# A minibinder against a bacterial alcohol dehydrogenase

Target, an alcohol dehydrogenase sequence from Pseudomonadota: MVMNVKGYAALAVKEDLVPHSFVRRDPREDDVVIDILYSGVCHSDIHNAYNDWGGAKYPMVPGHEIIGRVVHVGKSVTKFNVGDLAGVGCMVDSCQHCSACEQGLEQYCVEGNTLTYNDIDRHDGLPTFGGYSDKIVVTEKFCGEGS

Starting binder, 77 residues: GPSPNFTAEDFLRIIANLFNYLMRELAKKGRKSYEFDVPISKDIAREFAKEFDPNDPEKMKKFLEKRGYKVLRKKSQ

Backbone model:
């Protein structure tokens, strides 16, 4: 089962964002689903759309400064309840078992971290899409508590 | 009751139009040494909807200046 999401994407390098419907994974037992209430527009989103740093994937749904409201929690989730605010930054996953991850240094994950967009979801092999969308699914470990 | 006409799609459209505006502005001015971060909440986007014209760069510029956003700052040389 998959979650249907509406957002905006650049369909190729340097193109304006246009409406884009896509799917995200169904939430796993350690995931939260966040209805997005806030998305920062950052200069790095522009650089990614231009492929200035290489490795851009299209369609690209930018946005890695996300705040929203939790609307679903997986059965193993302990950090959040439905109705809480949650934040998502530039990373959404990691292997969670290497030395770096066990130390909370997921940017140094031995297997590589997973970026909020411009990457591949490690659970379903589909592209990652960012905060220029109506909702996102993220493991609770990569969500910040909002206030 | 609830505000009936500002949807999640309206919010996303405003974010996308801001992005597209900024992408066009950086193309004119070069992308080097520009840094910005423009926060858009649903509440801010709702205000945008009344003044915002995605095809009118001057209205976009005035809206950002009115709210004090410094979105196209040049880095130190």
């Amino acid at each position: 089962m998959v979650m249907n999401v509406k957002g905006y994407a650049a369909l190729a390098v340097k193109e304006d964002l246009v409406p884009h419907s896509f799917v995200r994974r169904d939430p796993r037992e350690d995931d939260v689903v966040i209805d997005i209430l806030y998305s920062g527009v950052c200069h790095s989103d522009i650089h990614n759309a231009y492929n200035d740093w290489g490795g851009a994937k299209y369609p690209m749904v930018p946005g890695h400064e996300i705040i929203g409201r939790v609307v679903h929690v997986g059965k193993s989730v302990t950090k959040f309840n439905v109705g809480d605010l949650a934040g998502v930054g530039c990373m959404v996953d990691s292997c969670q078992h290497c030395s770096a991850c066990e130390q909370g240094l997921e940017q140094y994950c031995v297997e590589g971290n997973t970026l909020t967009y411009n990457d591949i979801d490690r659970h379903d092999g589909l592209p990652t899409f960012g905060g220029y969308s109506d909702k996102i699914v993220v493991t609770e470990k990569f969500c910040g508590e909002g206030s | 009751g609830p505000s009936p006409n500002f949807t999640a799609e309206d919010f996303l459209r405003i974010i996308a139009n801001l992005f597209n505006y900024l992408m066009r502005e950086l193309a004119k001015k070069g992308r080097k040494s520009y840094e910005f971060d423009v926060p858009i909440s649903k509440d801010i986007a709702r205000e945008f909807a009344k003044e915002f014209d995605p095809n009118d760069p001057e209205k976009m510029k005035k809206f950002l200046e009115k709210r004090g956003y410094k979105v196209l700052r040049k880095k130190s040389q």

The site combined the target's strand from I36 to C42, the helical stretch from H43 to Y50, and a neighbouring surface formed by Y8, D16, L17 and Y132. The binder laid its first helix across this face, followed it with a loop, and paired a short strand with the target's.

All structures and effects here came from a prediction model's assessment of the interface, and none was confirmed by experiment. Each design was made from the incumbent, the best design up to that point, and compared with it.

## The charged rim

The first design combined R24K and L26F. Binder R24 had formed a salt bridge with target D16, and L26 had rested on target I46. Predicted affinity was essentially unchanged, so the starting binder remained the incumbent. F26 still lay against I46, while K24 made no stable contact. The salt bridge may have been dispensable, unless the larger ring made up for its loss.

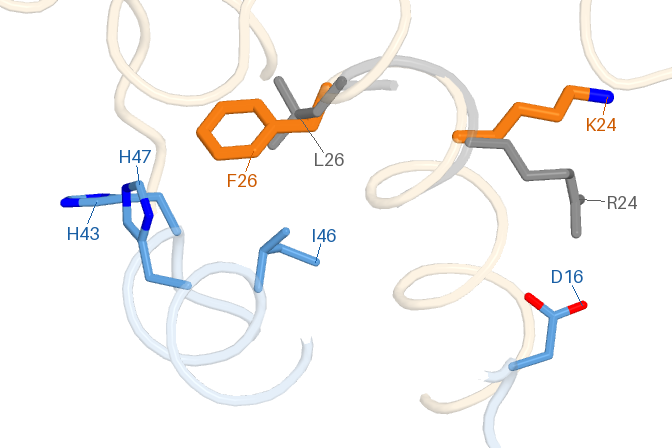
R24K and L26F near target D16, H43, I46 and H47, with old side chains gray, new ones orange and target residues blue. Each close-up shows one of several predicted models, with close polar atoms joined by dashes; only those that persist from model to model count as bonds in the text.

R24L and R31H replaced both that arginine and a second one in the binder's loop, which had leaned on target Y50 and paired with D52. Predicted affinity was far lower, and the model could not place the binder reliably. Giving up both salt bridges at once may have been too costly.

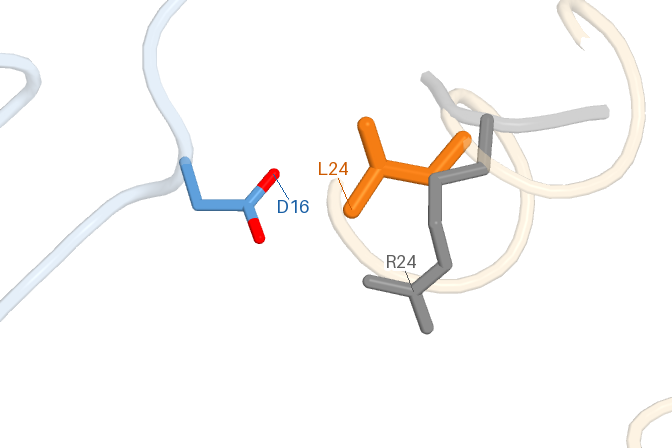
R24L beside target D16, with the variant laid onto the earlier design's pose.

## The helix and loop against the hydrophobic face

Next came A16L and Y34F. Binder A16 had sat against target Y8 and L17, whereas Y34 only grazed target H43. The pair was predicted to impair binding severely, leaving no dependable complex. A leucine may have been too bulky where a methyl group had fitted, although the lost tyrosine hydroxyl could also have mattered.

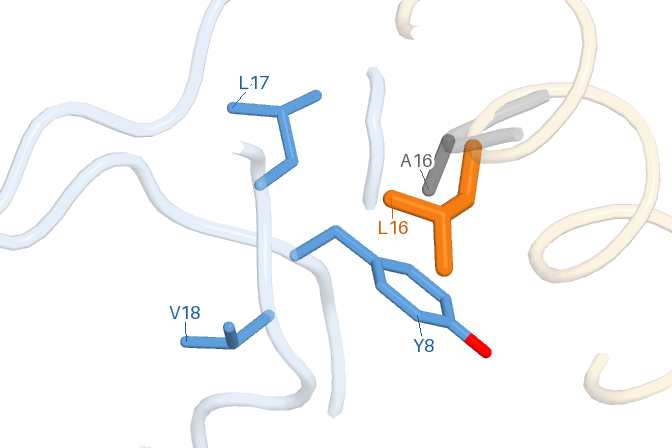
A16L beside target Y8, L17 and V18.

F19M and F36Y altered two of the binder's aromatics. F19 had nestled among target L17, V41, D45, I46, A49 and Y132. F36 had covered target V41, C42, H43 and I46, with its backbone hydrogen-bonded to H43. Predicted affinity decreased. M19 lost V41 and A49, and Y36 lost V41, C42 and the hydrogen bonds. Both replacements seemed to fit the surface less closely.

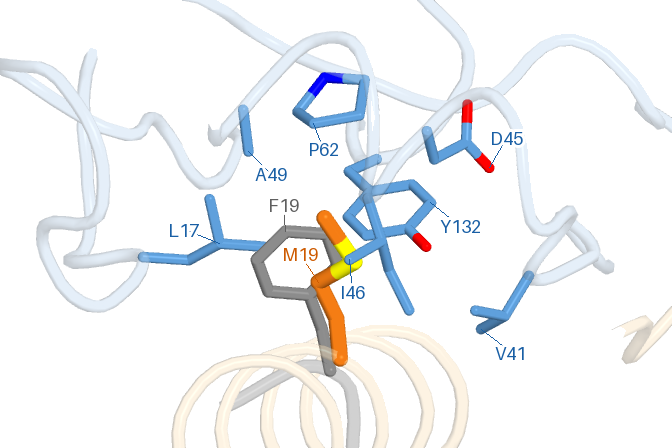
F19M among target L17, V41, D45, I46, A49 and Y132.

A16I was paired with R31E, changing the alanine against target Y8 and L17 and the arginine at target Y50 and D52. This design was inferior by the score. I16 kept its neighbours and reached Y132, but binder L12 and L18 lost target D134 and V41, respectively, suggesting that the helix had shifted. E31 made no lasting contact, as might be expected of an acid placed near D52.

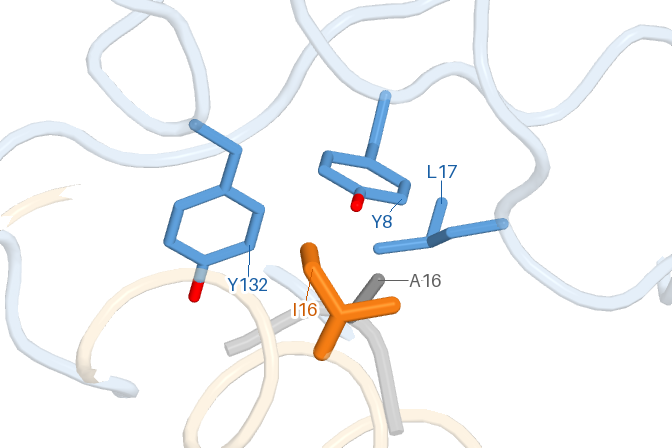
A16I beside target Y8, L17 and Y132.

In the design with F11Q and A27L, the outgoing phenylalanine had covered target I36, L37 and Y38, and the alanine had just brushed target Y50. Predicted affinity was lower. L27 settled against Y50, and Q11 hydrogen-bonded to the L37 backbone, but binder I40 and K42 lost their backbone bonds to the target strand. The F11 ring may have helped hold that pairing in place.

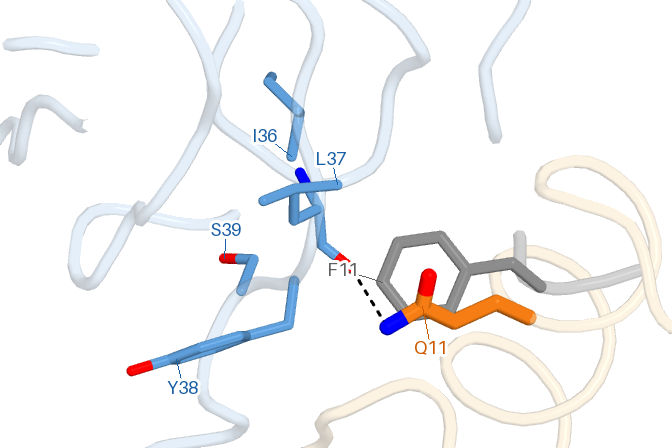
F11Q beside target I36, L37, Y38 and S39.

F19R and K42W changed the phenylalanine between target L17, I46 and Y132, and a lysine that had both touched target L37 and bonded to its backbone. Predicted affinity fell sharply, with no trustworthy arrangement of the chains. Burying a charge among mostly nonpolar neighbours was a plausible cause, though the tryptophan's share could not be separated.

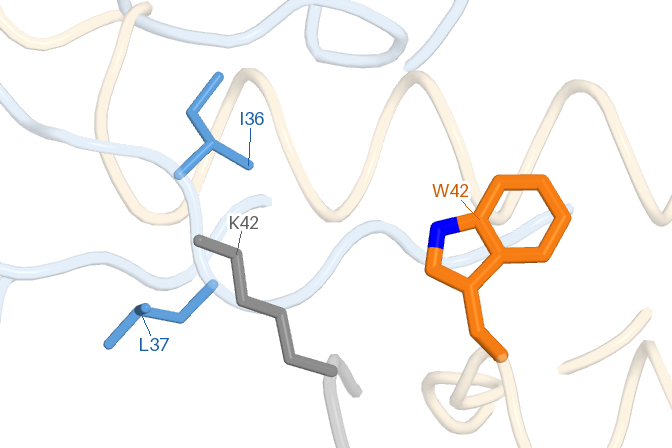
K42W near target I36 and L37, with the variant laid onto the earlier design's pose.

F19H came with L22Y, exchanging the same phenylalanine and a leucine that had only skimmed target V41 and I46. The design was level with the incumbent by the score and was not kept. H19 lost V41 and A49 but touched target P62 and hydrogen-bonded to Y132, while Y22 lay on I46. A flat ring with a polar partner apparently could serve at position 19, perhaps with help from the tyrosine.

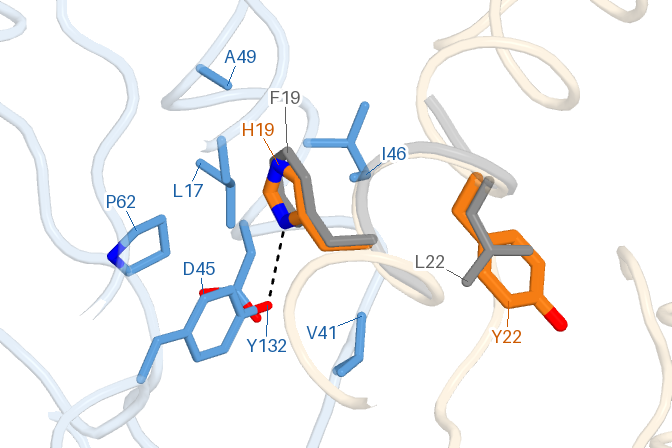
F19H and L22Y among target L17, V41, D45, I46, P62 and Y132.

E9K and A16M changed a glutamate in marginal contact with target K6 and the alanine facing target Y8 and L17. They were predicted to impair binding. K9 found no steady partner and may have been repelled by K6. M16 retained the alanine's neighbours, but binder L12 lost target D134 and F19 lost target V41, again consistent with a larger side chain nudging the helix.

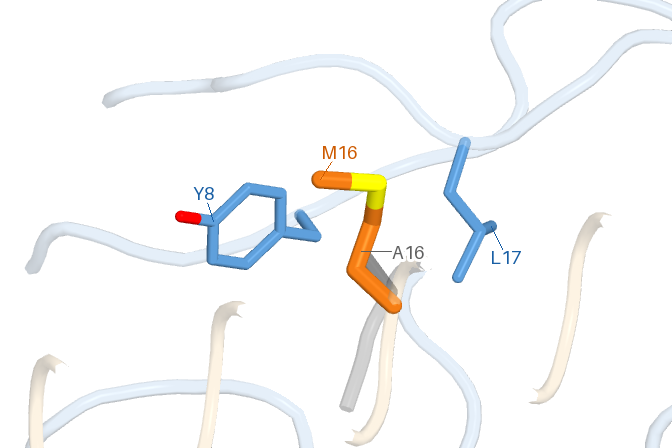
A16M beside target Y8 and L17.

F11Y and F36H made two binder rings more polar, the first lying over target I36 to Y38 and the second over target V41 to H43 and I46. Predicted affinity was much lower, and the binder's position became uncertain. Either ring might have needed to stay nonpolar, since a hydroxyl or imidazole is costly to bury without a partner.

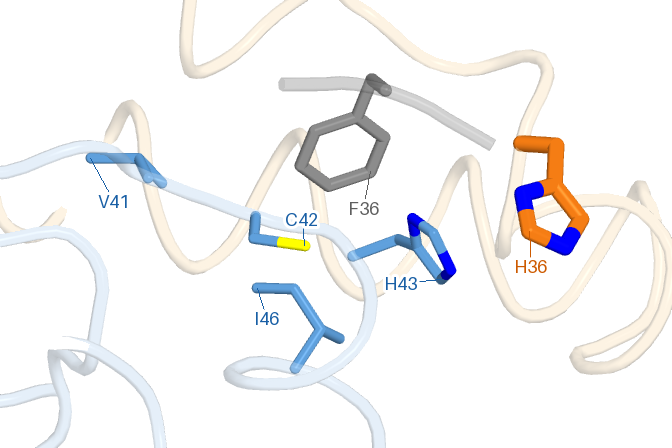
F36H near target V41, C42, H43 and I46, with the variant laid onto the earlier design's pose.

A16M returned with F19L, altering neighbouring helix positions that had shared target L17 and reached Y8 and Y132, respectively. The result was far inferior by the score, with no reliable docking. Because the complex had survived A16M alongside E9K, the leucine probably added to the damage, its branched side chain being a poor substitute for a flat ring.

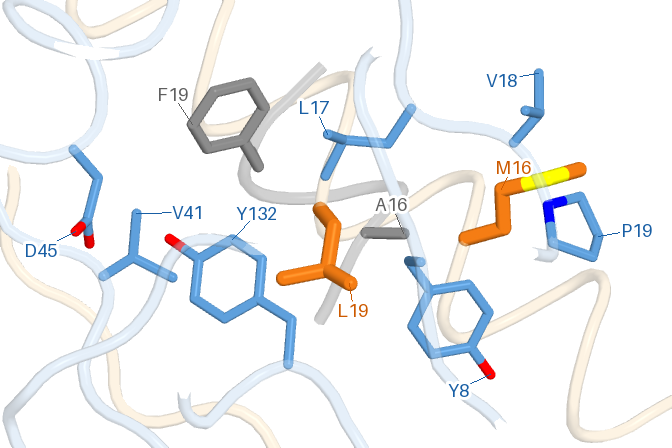
A16M and F19L near target Y8, L17, V41, D45 and Y132.

## Around the target's strand and helix

M23I was combined with D37E. Binder M23 had stretched across target K14, D16, I46 and Y50, and D37 had sat near the like charge of target E65. Predicted affinity decreased. I23 reached only I46 and Y50, and nearby F19 lost target V41 and A49. E37 came to rest against E65, with the charges still close. The shorter, branched isoleucine looked the likelier liability.

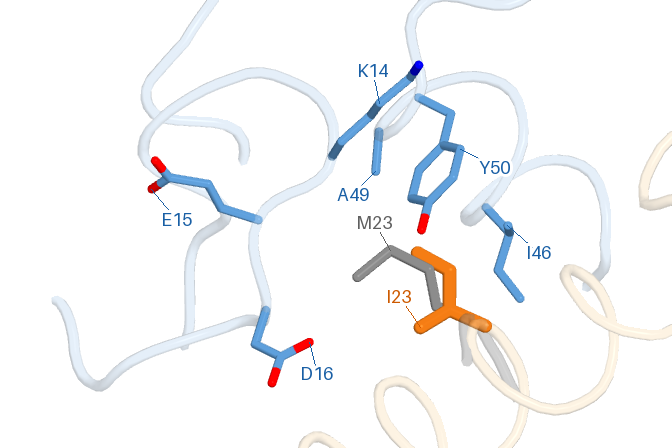
M23I among target K14, D16, I46, A49 and Y50.

L26A and F36Y changed two binder residues that had shared target I46, the phenylalanine also covering V41 to H43. Predicted affinity was lower. A26 hardly reached I46. Y36 kept its backbone bonds to H43 this time, yet again lost V41 and C42, which suggested that the hydroxyl kept the ring from seating fully.

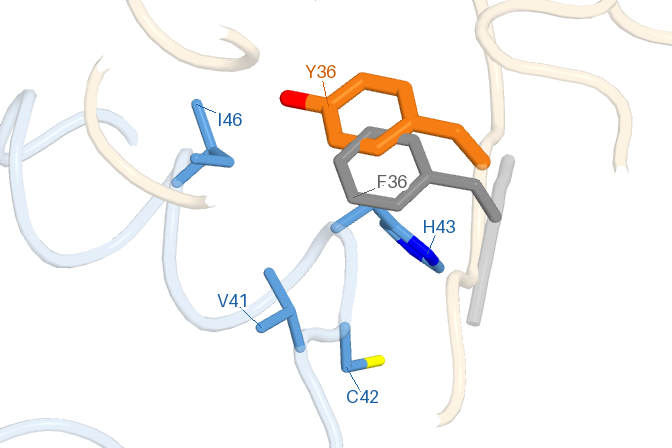
F36Y beside target V41, C42, H43 and I46.

D37E was then paired with I40V. The aspartate had been close to target E65, and the isoleucine had bonded through its backbone to target S39. This combination was predicted to improve binding and became the incumbent. V40 kept the backbone bond, and E37 lay against E65. The longer side chain may have offered better packing, but the charges stayed close and some helix contacts disappeared, so the gain had no clear structural explanation.

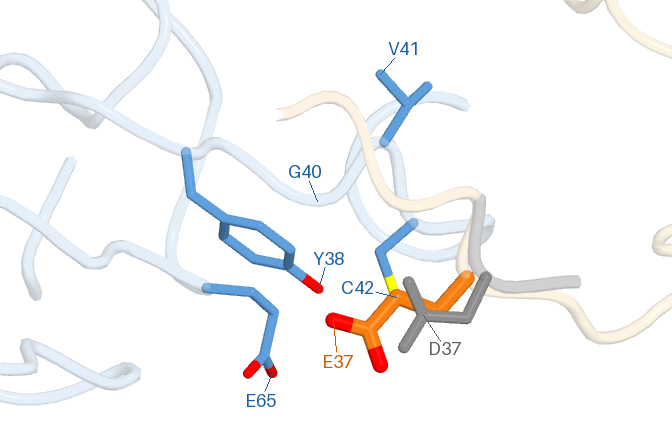
D37E near target Y38, G40, V41, C42 and E65.

On that background, R31L replaced the arginine at target Y50 and D52, and V40I reversed the change at the residue bonded to target S39. Predicted affinity decreased, and the incumbent stood. L31 held no stable contact, while I40 lost the backbone bond and only grazed the target strand. Losing the arginine was the stronger suspect, since isoleucine had supported that bond in the starting binder.

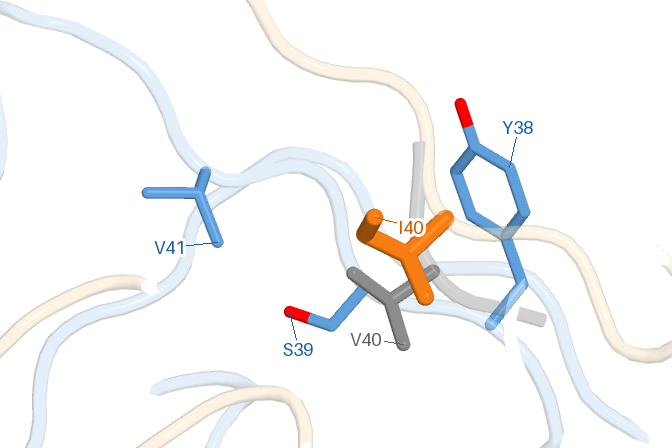
V40I beside target Y38, S39 and V41.

P39L was also tried with V40I. Binder P39 had touched target Y38, next to the backbone bond between V40 and target S39. Predicted affinity was higher, and this design became the incumbent. L39 spread across target Y38, S39 and E65, I40 kept the backbone bond, and binder L12 regained target Y132 and D134. Leucine offers more surface than proline and suits a strand better, which may explain the gain, although it was never tested alone.

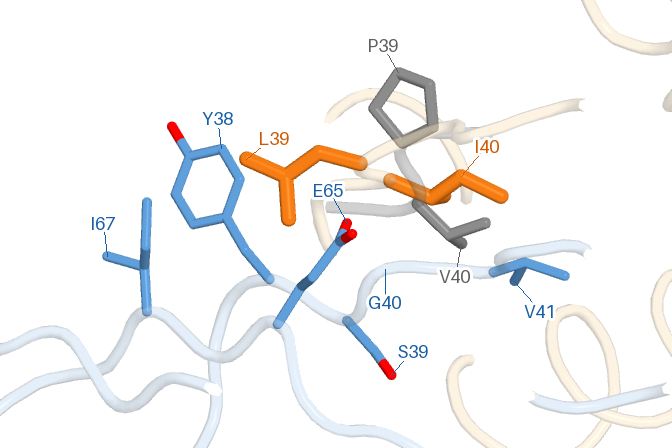
P39L and V40I beside target Y38, S39, V41, E65 and I67.

## What the target asks of a binder

That design was the best overall, with a confidently modelled interface and a predicted affinity far higher than at the start. With I40 restored, it differed from the starting binder only by D37E and P39L.

Final binder: GPSPNFTAEDFLRIIANLFNYLMRELAKKGRKSYEFEVLISKDIAREFAKEFDPNDPEKMKKFLEKRGYKVLRKKSQ

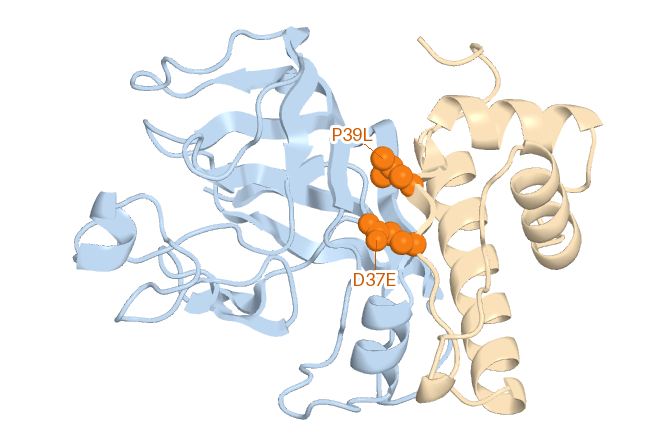
The final complex, with the target pale blue, the binder pale orange and the side chains changed by D37E and P39L as orange spheres.

The predictions favored a binder whose backbone paired with target L37, S39, V41 and H43, with glutamate at binder position 37, leucine at 39, and isoleucine or valine at 40. Around that strand they favored phenylalanines at 11, over target L37 and Y38, and at 36, over target V41 to H43 and I46.

Along the binder's helix, the preference was for a small residue at 16 against target Y8 and L17, a flat ring at 19 between target L17, I46 and Y132, a long, flexible methionine at 23, and a sizeable hydrophobe at 26 on target I46. At the rim, R31 appeared worth keeping for target Y50 and D52, whereas lysine was tolerated at 24.

The predictions argued against bulk at 16, charged or aliphatic side chains at 19, polar replacements at 11 and 36, and removing R31. Because every design carried two changes, these preferences remained inferences, firmest where different pairings agreed.